# Mutations in a minibinder against DnaJ homolog subfamily C member 24

The binder covered a surface of DnaJ homolog subfamily C member 24 formed by a helix and a neighbouring region of strands and loops. Both parts exposed hydrophobic side chains bordered by acidic ones. The binder was a 74-residue miniprotein with three helices.

Target sequence: MMAVEQMPKKDWYSILGADPSANISDLKQKYQKLILMYHPDKQSTDVPAGTVEECVQKFIEIDQAWKILGNEETKREYDLQRCEDDLRNVGPVDAQVYLEEMSWNEGDHSFYLSCRCGGKYSVSKDEAEEVSLISCDTCSLIIELLHYN

Starting binder sequence: SMEKRRLERKIKRVIKEAKEVKKKVDERDRELMIKIILYLRKDLRKARRGLGSIEEIEREAEMLELLVERVKRR

Backbone model:
Amino acid sequence: MMAVEQMPKKDWYSILGADPSANISDLKQKYQKLILMYHPDKQSTDVPAGTVEECVQKFIEIDQAWKILGNEETKREYDLQRCEDDLRNVGPVDAQVYLEEMSWNEGDHSFYLSCRCGGKYSVSKDEAEEVSLISCDTCSLIIELLHYN
Amino acid sequence: SMEKRRLERKIKRVIKEAKEVKKKVDERDRELMIKIILYLRKDLRKARRGLGSIEEIEREAEMLELLVERVKRR
């Protein structure tokens, strides 16, 4: 019987100590500060042996993060992958409904349905034929709008 | 406000571009595109009521633009 160790997914922004909304200029400042802190040439004389290994590992991770986040193209691909990963685990659809199960709001020309959280799902008449998912305006629940063939 | 109107025009443009390429994308990119648009529309409705974050909406619009760019490069 083997226990599988749960390893956190690497987050290059976290490794640089940066918010995901940071621009490349801010990321560069974070990188430069960290690389100076963990650079092997600056760790020579007062560092215990175990801490030397940890500093080398951190230096490698910081450099790896910068290789991705310091270039516009690789950062964009990384951000898209993060976005996809974040959305892959979004919760299940709470209900599947047809448009005729929704109520009509004459004031804004939209269809709506009450959410069990107390908010509502809404879709404008203009967009109703094109939409398959509708999110609650208040919570994280999602419903599927079904269309007849 | 003028900033809100500019953002709404940007979002409409980006969604239109996304719909134009939606027919050419594989299932994975299509699913991602649908989910990004879902949250964009949710957050825009919140902003119209004085709630939510303009910064979050801008990030979501940027993600959609990046996805459209990736699809066009294929």

All structures and outcomes below were computed rather than measured, and real binding may differ. Each variant was made from and compared with the reference, the best design up to that point, initially the starting binder. All mutations were in the binder.

## Ile34→Val and Leu38→Val

In helix 2, Ile34 rested against target Leu133, while Leu38 lay among target Leu133, Ile134, Ser135 and Ile142. Carrying valine at both positions, the design was predicted to be a far weaker binder than the reference. No reliable pose emerged, but the shorter side chains may have left this hydrophobic patch poorly covered.

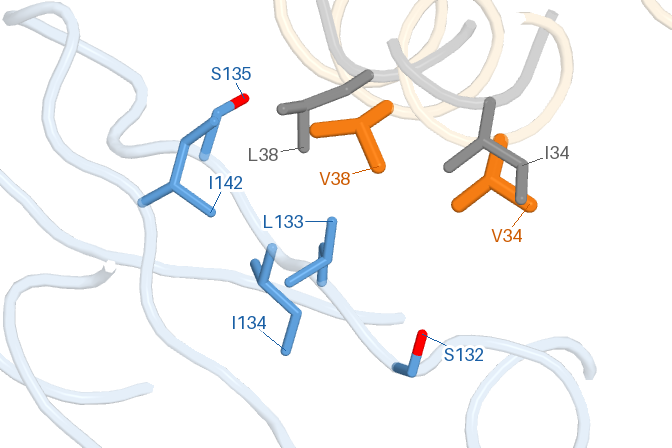
Ile34→Val and Leu38→Val near target Leu133, Ile134, Ser135 and Ile142, with old side chains gray, new ones orange and target residues blue. Dashes in these pictures mark polar contacts in a single prediction; the text goes by what most predictions agree on, which may be fewer bonds.

## Lys46→Leu and Arg49→His

Further along helix 2, Lys46 grazed target Asp137, and Arg49 formed a salt bridge with it. The double variant was expected to bind worse. Its placement was uncertain; removing positive charge beside the aspartate may have reduced the attraction.

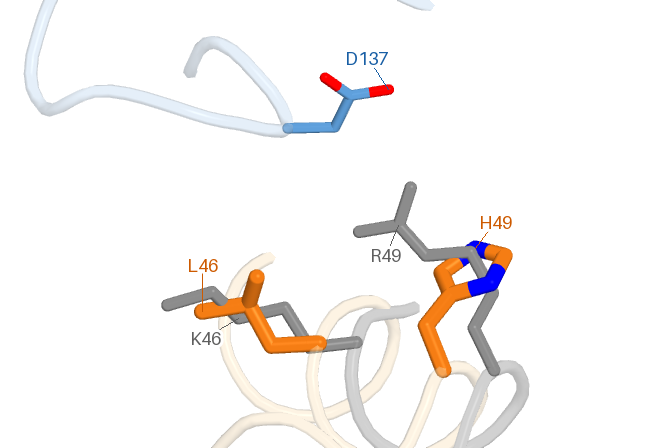
Lys46→Leu and Arg49→His beside target Asp137.

## Lys19→His and Arg45→His

Lys19 in helix 1 paired with target Glu130, and Arg45 in helix 2 hydrogen-bonded to the backbone of target Ser135. With both changed to histidine, predicted binding was far worse, and the pose was unresolved. Histidine, shorter and mostly neutral, was probably a poor substitute at one or both sites.

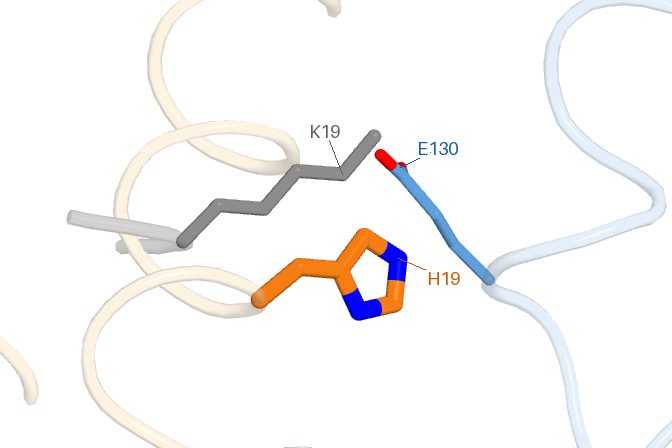
Lys19→His beside target Glu130.

## Arg70→Lys

Arg70 in helix 3 formed a salt bridge with target Glu77 and leaned on target Leu80. Carrying lysine, the design was modelled as a much weaker binder, with no dependable pose. Since the charge was retained, arginine's reach or broad hydrogen-bonding group may have mattered in this reference.

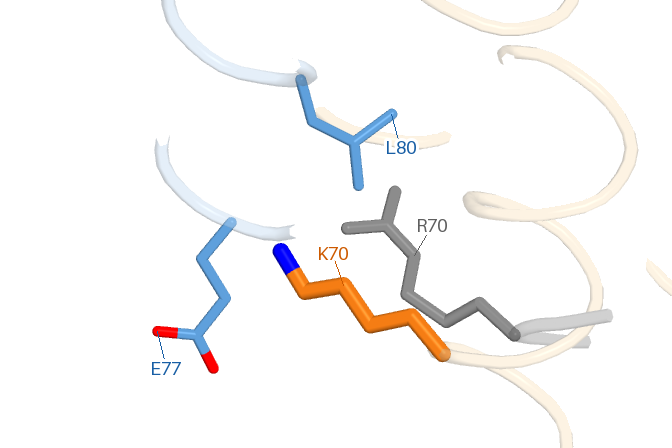
Arg70→Lys near target Glu77 and Leu80.

## Arg28→Lys and Arg41→His

In helix 2, Arg28 lay against target Glu84 in a salt bridge, and Arg41 paired with target Glu127. This variant was predicted to bind far worse and could not be placed reliably. Weakening of either ion pair could account for the loss.

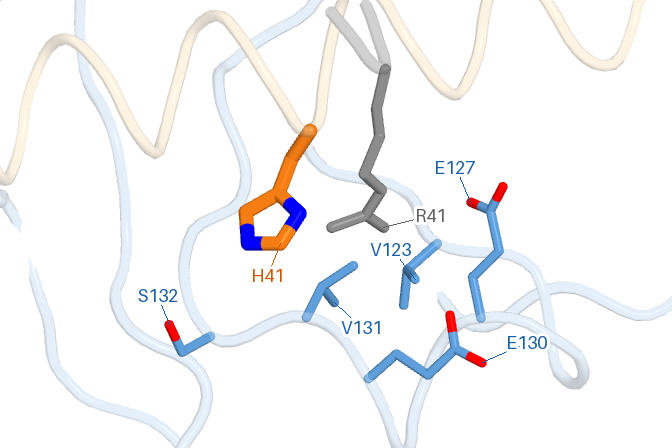
Arg41→His near target Val123, Glu127 and Glu130.

## Lys35→Tyr

Lys35 in helix 2 contacted target Leu87 and hydrogen-bonded to its backbone. With tyrosine there, computed binding was worse. The pose was uncertain, but a rigid ring may have fitted this arrangement less readily than flexible lysine.

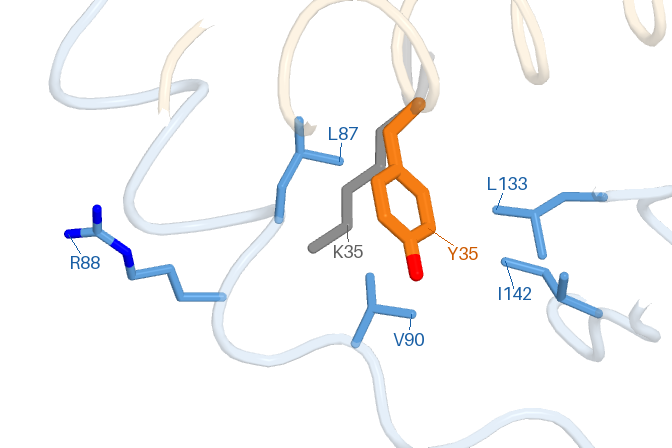
Lys35→Tyr near target Leu87, Arg88 and Val90.

## Arg59→Ser

Arg59 in helix 3 had no persistent contact with the target. Carrying serine, the design was expected to be a far weaker binder. No clear pose resulted, and the contacts did not explain the decline.

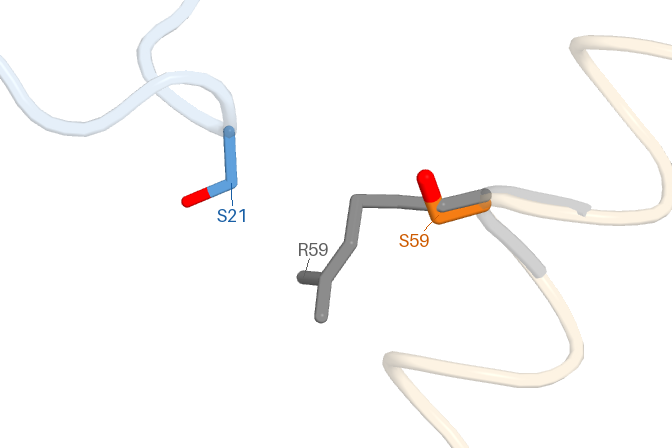
Arg59→Ser near target Ser21, with the variant superimposed on the reference pose.

## Lys19→Phe

Phenylalanine replaced the helix 1 lysine that paired with target Glu130. The variant was predicted to bind worse. Phe19 still touched that glutamate, but without a salt bridge, a plausible cause of the decline. Elsewhere, binder Ile34 gained contact with target Ser132, and binder Lys42 lost its hydrogen bonds to the backbone of target Cys136 and Cys139.

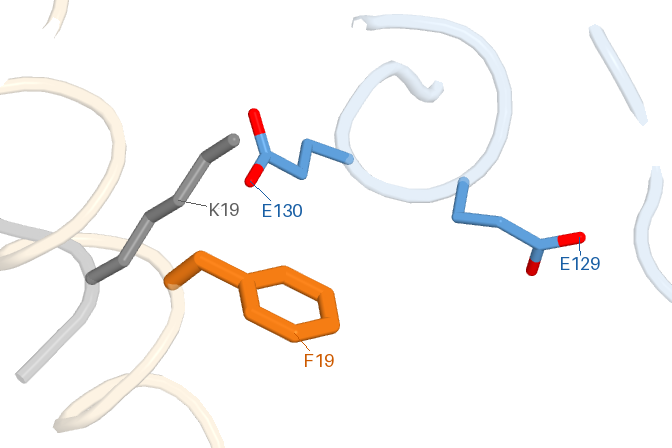
Lys19→Phe near target Glu129 and Glu130.

## Lys42→Tyr

Lys42 in helix 2 donated hydrogen bonds to the backbone of a target loop at Cys136 and Cys139. With tyrosine in its place, modelled binding was far worse, and no pose was trustworthy. The ring may have been too bulky for a site that accommodated a slender amine.

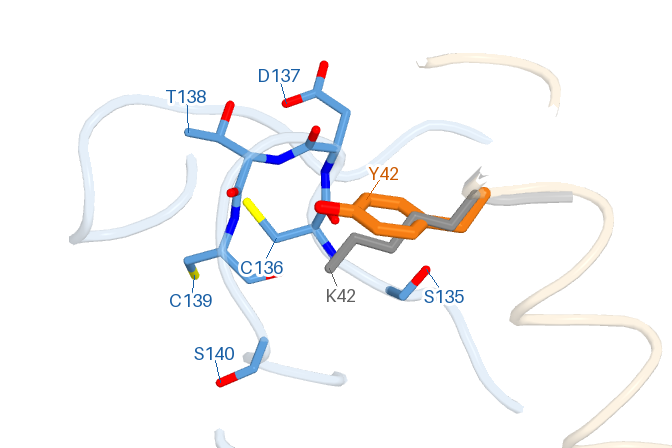
Lys42→Tyr near target Cys136, Asp137 and Cys139, with the variant superimposed on the reference pose.

## Leu66→Met

Leu66 in helix 3 sat against target Arg76 and Leu80. Carrying methionine, the design was predicted to be a much weaker binder. Its position on the target was unclear. Both residues are hydrophobic, so leucine's compact, branched shape may have been important.

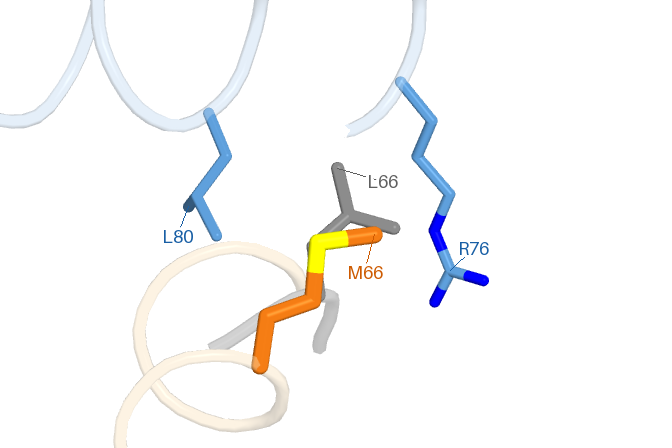
Leu66→Met near target Arg76 and Leu80.

## Ile34→Lys

Lysine replaced the helix 2 isoleucine that contacted target Leu133. The variant was predicted to bind far better and became the reference. Lys34 lay along target Ser132 and Leu133, while binder Lys42 lost its hydrogen bonds to target Cys136 and Cys139. Lysine's hydrocarbon stem may have preserved the packing while its charge suited the acidic surroundings, although no new salt bridge appeared.

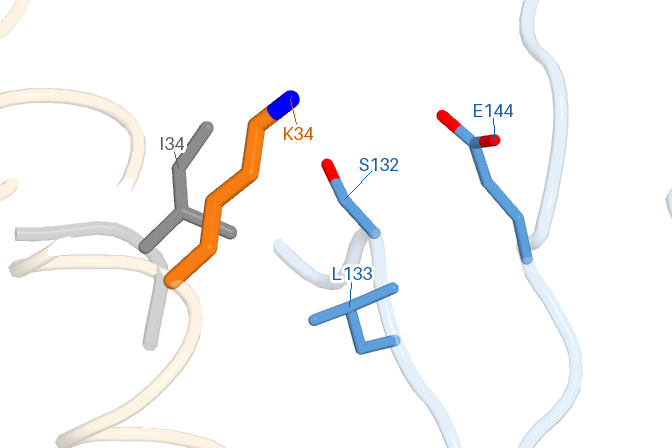
Ile34→Lys near target Ser132, Leu133 and Glu144.

## Leu38→Gly and Leu66→Phe

Leu38 covered the strand patch around target Leu133 and Ile142, and Leu66 touched target Arg76 and Leu80. Under these mutations, computed binding was far worse. The binder adopted a different pose, with Gly38 making no lasting contact and Phe66 meeting target Leu133. Loss of the Leu38 side chain, added bulk at position 66, or both may have displaced it.

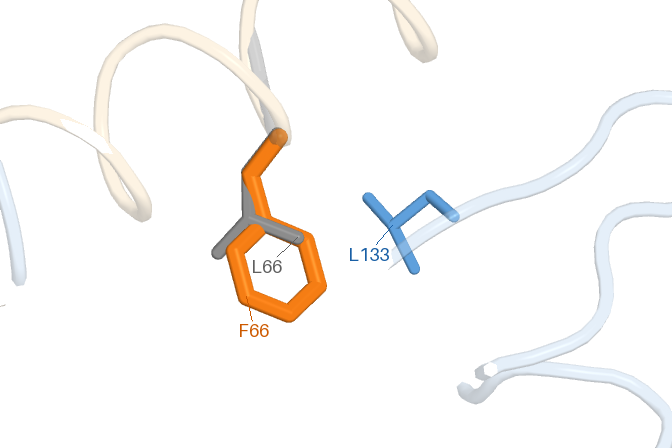
Leu66→Phe beside target Leu133, with the reference binder superimposed on the new pose.

## Arg49→Tyr and Leu64→Tyr

In this reference, Arg49 only brushed target Asp137, and Leu64 in helix 3 had no regular target partner. Carrying both tyrosines, the design was modelled as a stronger binder and became the reference.

Tyr64 settled against target Cys83 and Leu87, whereas Tyr49 made no sustained contact. Binder Arg28 left target Gln81 and Glu84 for target Arg88, which also gained a salt bridge with binder Asp29. Fuller coverage of the target helix by the Tyr64 ring was a plausible explanation, but neither mutation was tested alone.

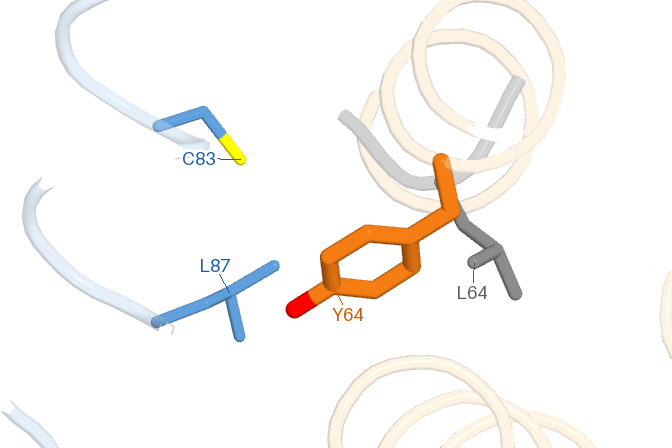
Leu64→Tyr near target Cys83 and Leu87.

## Leu32→Ile and Leu38→Gly

In helix 2, Leu32 contacted target Glu84, Leu87 and Arg88, while Leu38 occupied the strand patch. The variant was expected to bind far worse.

Ile32 no longer reached target Glu84, and Gly38 made only a backbone hydrogen bond to target Ser135. Binder Arg28 lost its hydrogen bond to target Arg88, as did binder Lys35 to target Arg88 and Val90. Binder Tyr39 gained contact with target Ser135 and Ile142, and binder Lys42 bonded to target Cys136, apparently without compensating. Both variants containing Gly38 fared badly, suggesting a need for bulk there, though each carried another mutation.

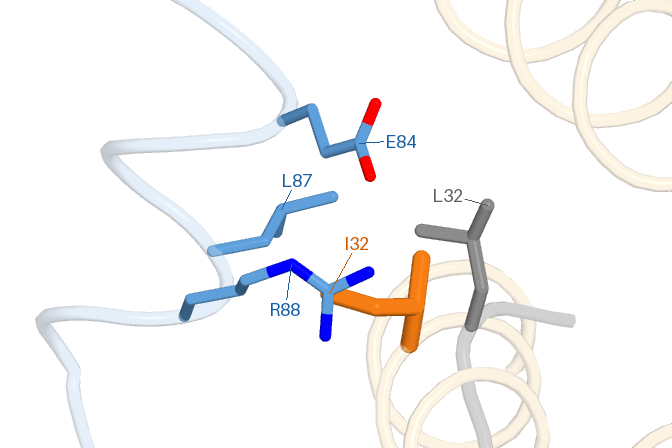
Leu32→Ile near target Glu84, Leu87 and Arg88.

## Lys35→Tyr and Asp43→Asn

Lys35 now touched target Leu87 and Val90 and hydrogen-bonded to their backbone and that of target Arg88. Asp43, also in helix 2, had no consistent target contact. Under these mutations, predicted binding was essentially unaffected, and the reference was retained.

Tyr35 packed against target Val90, Leu133 and Ile142, and Asn43 remained unengaged. Binder Tyr39 lost contact with target Val90, and binder Leu67 with target Cys83. New aromatic packing may have offset the losses, a trade that the starting design apparently could not make.

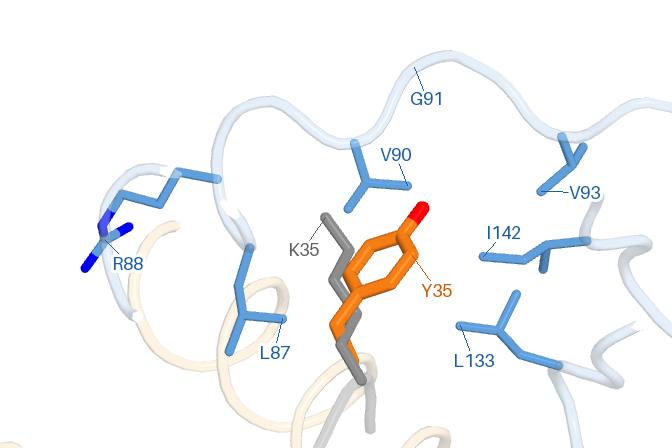
Lys35→Tyr near target Leu87, Val90, Leu133 and Ile142.

## Lys10→Arg

Lys10 in helix 1 lay outside the interface. Carrying arginine, the design was predicted to bind much like the reference and was not kept. Arg10 also stayed clear of the target, consistent with a neutral exchange of like charges.

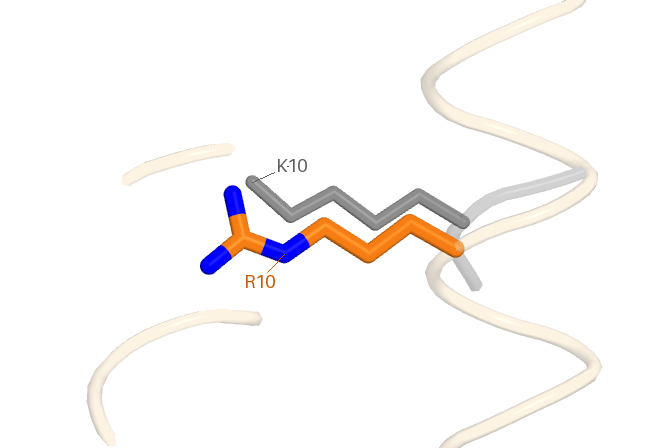
Lys10→Arg, with no target residue near enough to show.

## Arg70→Lys in the updated reference

Arg70 now formed salt bridges with target Glu77 and Glu84, hydrogen-bonded to target Gln81 and touched target Leu80. The lysine variant was expected to bind about as well, leaving the reference unchanged. Lys70 kept all these partners except Glu77. The wider network may explain why a mutation that was costly in the starting design was tolerated here.

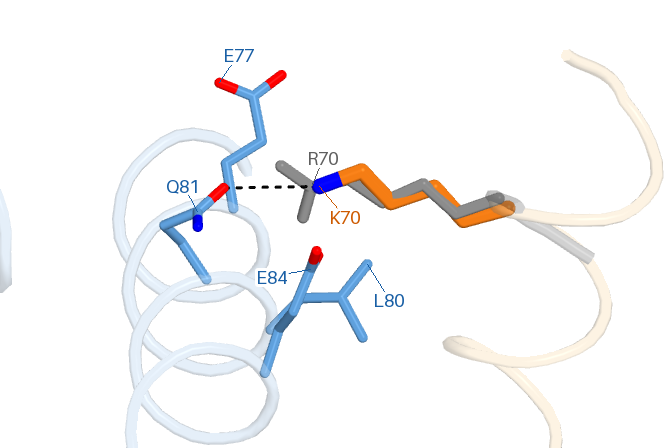
Arg70→Lys near target Glu77, Leu80, Gln81 and Glu84.

## Arg28→Lys and Asp29→Leu

Arg28 lay against target Arg88 despite their like charges and hydrogen-bonded to it through the backbone. Asp29 formed a salt bridge with the same arginine, close to target Glu84. With both mutated, modelled binding was far worse.

Lys28 and Leu29 contacted target Glu53 instead. Binder Ile36 lost contact with target Leu87, and binder Arg70 with target Leu80. Losing the hold on target Arg88 may have loosened the interface, although the effects of the two mutations could not be separated.

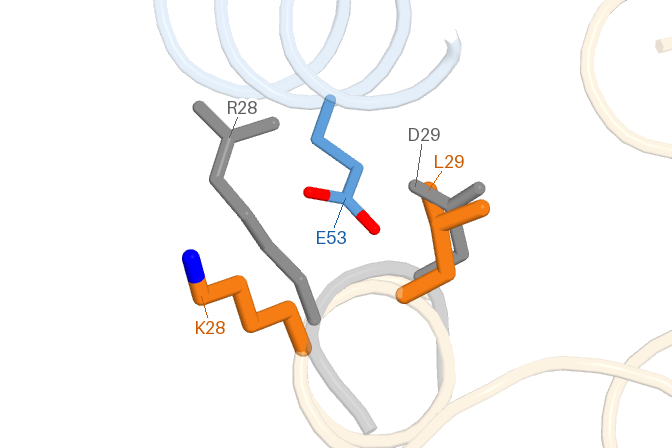
Arg28→Lys and Asp29→Leu near target Glu53, with the reference binder superimposed on the new pose.

## Asp43→Asn

Asp43, which had no stable target partner, was changed on its own. Carrying asparagine, the design was predicted to bind about as strongly as the reference and was not carried forward. Asn43 likewise found no partner, suggesting that this charge mattered little.

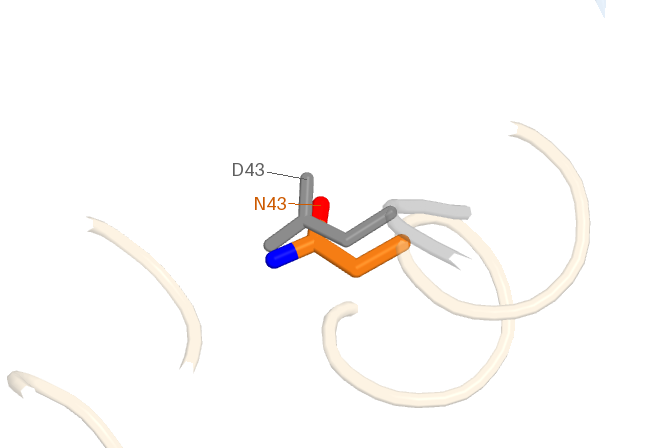
Asp43→Asn, with no target residue close enough to appear.

## The best design and what the predictions favored

The best design carried Ile34→Lys, Arg49→Tyr and Leu64→Tyr. It was predicted to bind far better than the starting binder, and its interface was modelled with confidence.

Final binder sequence: SMEKRRLERKIKRVIKEAKEVKKKVDERDRELMKKIILYLRKDLRKARYGLGSIEEIEREAEMYELLVERVKRR

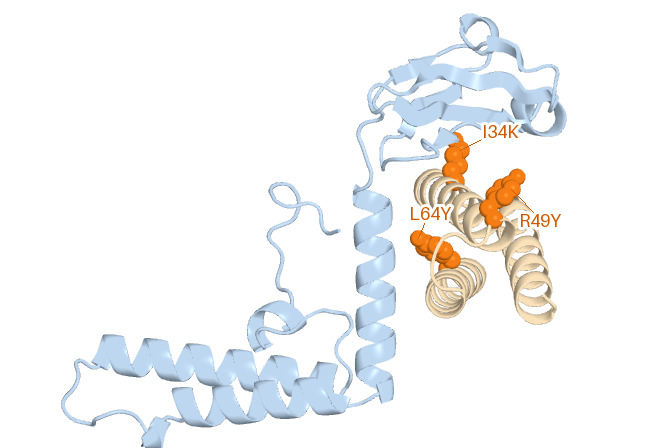
The final complex, with the target pale blue, the binder pale orange and side chains that differ from the start as orange spheres.

The predictions favored hydrophobic coverage of two target patches. Binder Leu38 covered the strands around target Leu133 and Ile142. Binder Leu32, Ile36, Tyr39, Met63, Tyr64, Leu66 and Leu67 covered the helix around target Leu80, Cys83 and Leu87.

Around these patches, the favored side chains were mostly long and basic. Binder Lys19, Arg41 and Arg70 paired with target glutamates, while binder Lys35 and Lys42 bonded to the target backbone. Lysine at binder position 34 gave the largest predicted gain, although it was not among the final steady contacts. Target Arg88 was instead met by an acidic residue, binder Asp29, alongside binder Arg28.

The predictions disfavored binder Phe19, Tyr42, Met66 and, for unexplained reasons, Ser59. Paired mutations also argued against shrinking Leu38, exchanging interface lysines or arginines for histidine, and altering Arg28 and Asp29 together. Tyr35 and Lys70 were tolerated only in the improved binder, so the preference at those positions appeared to depend on the surrounding interface.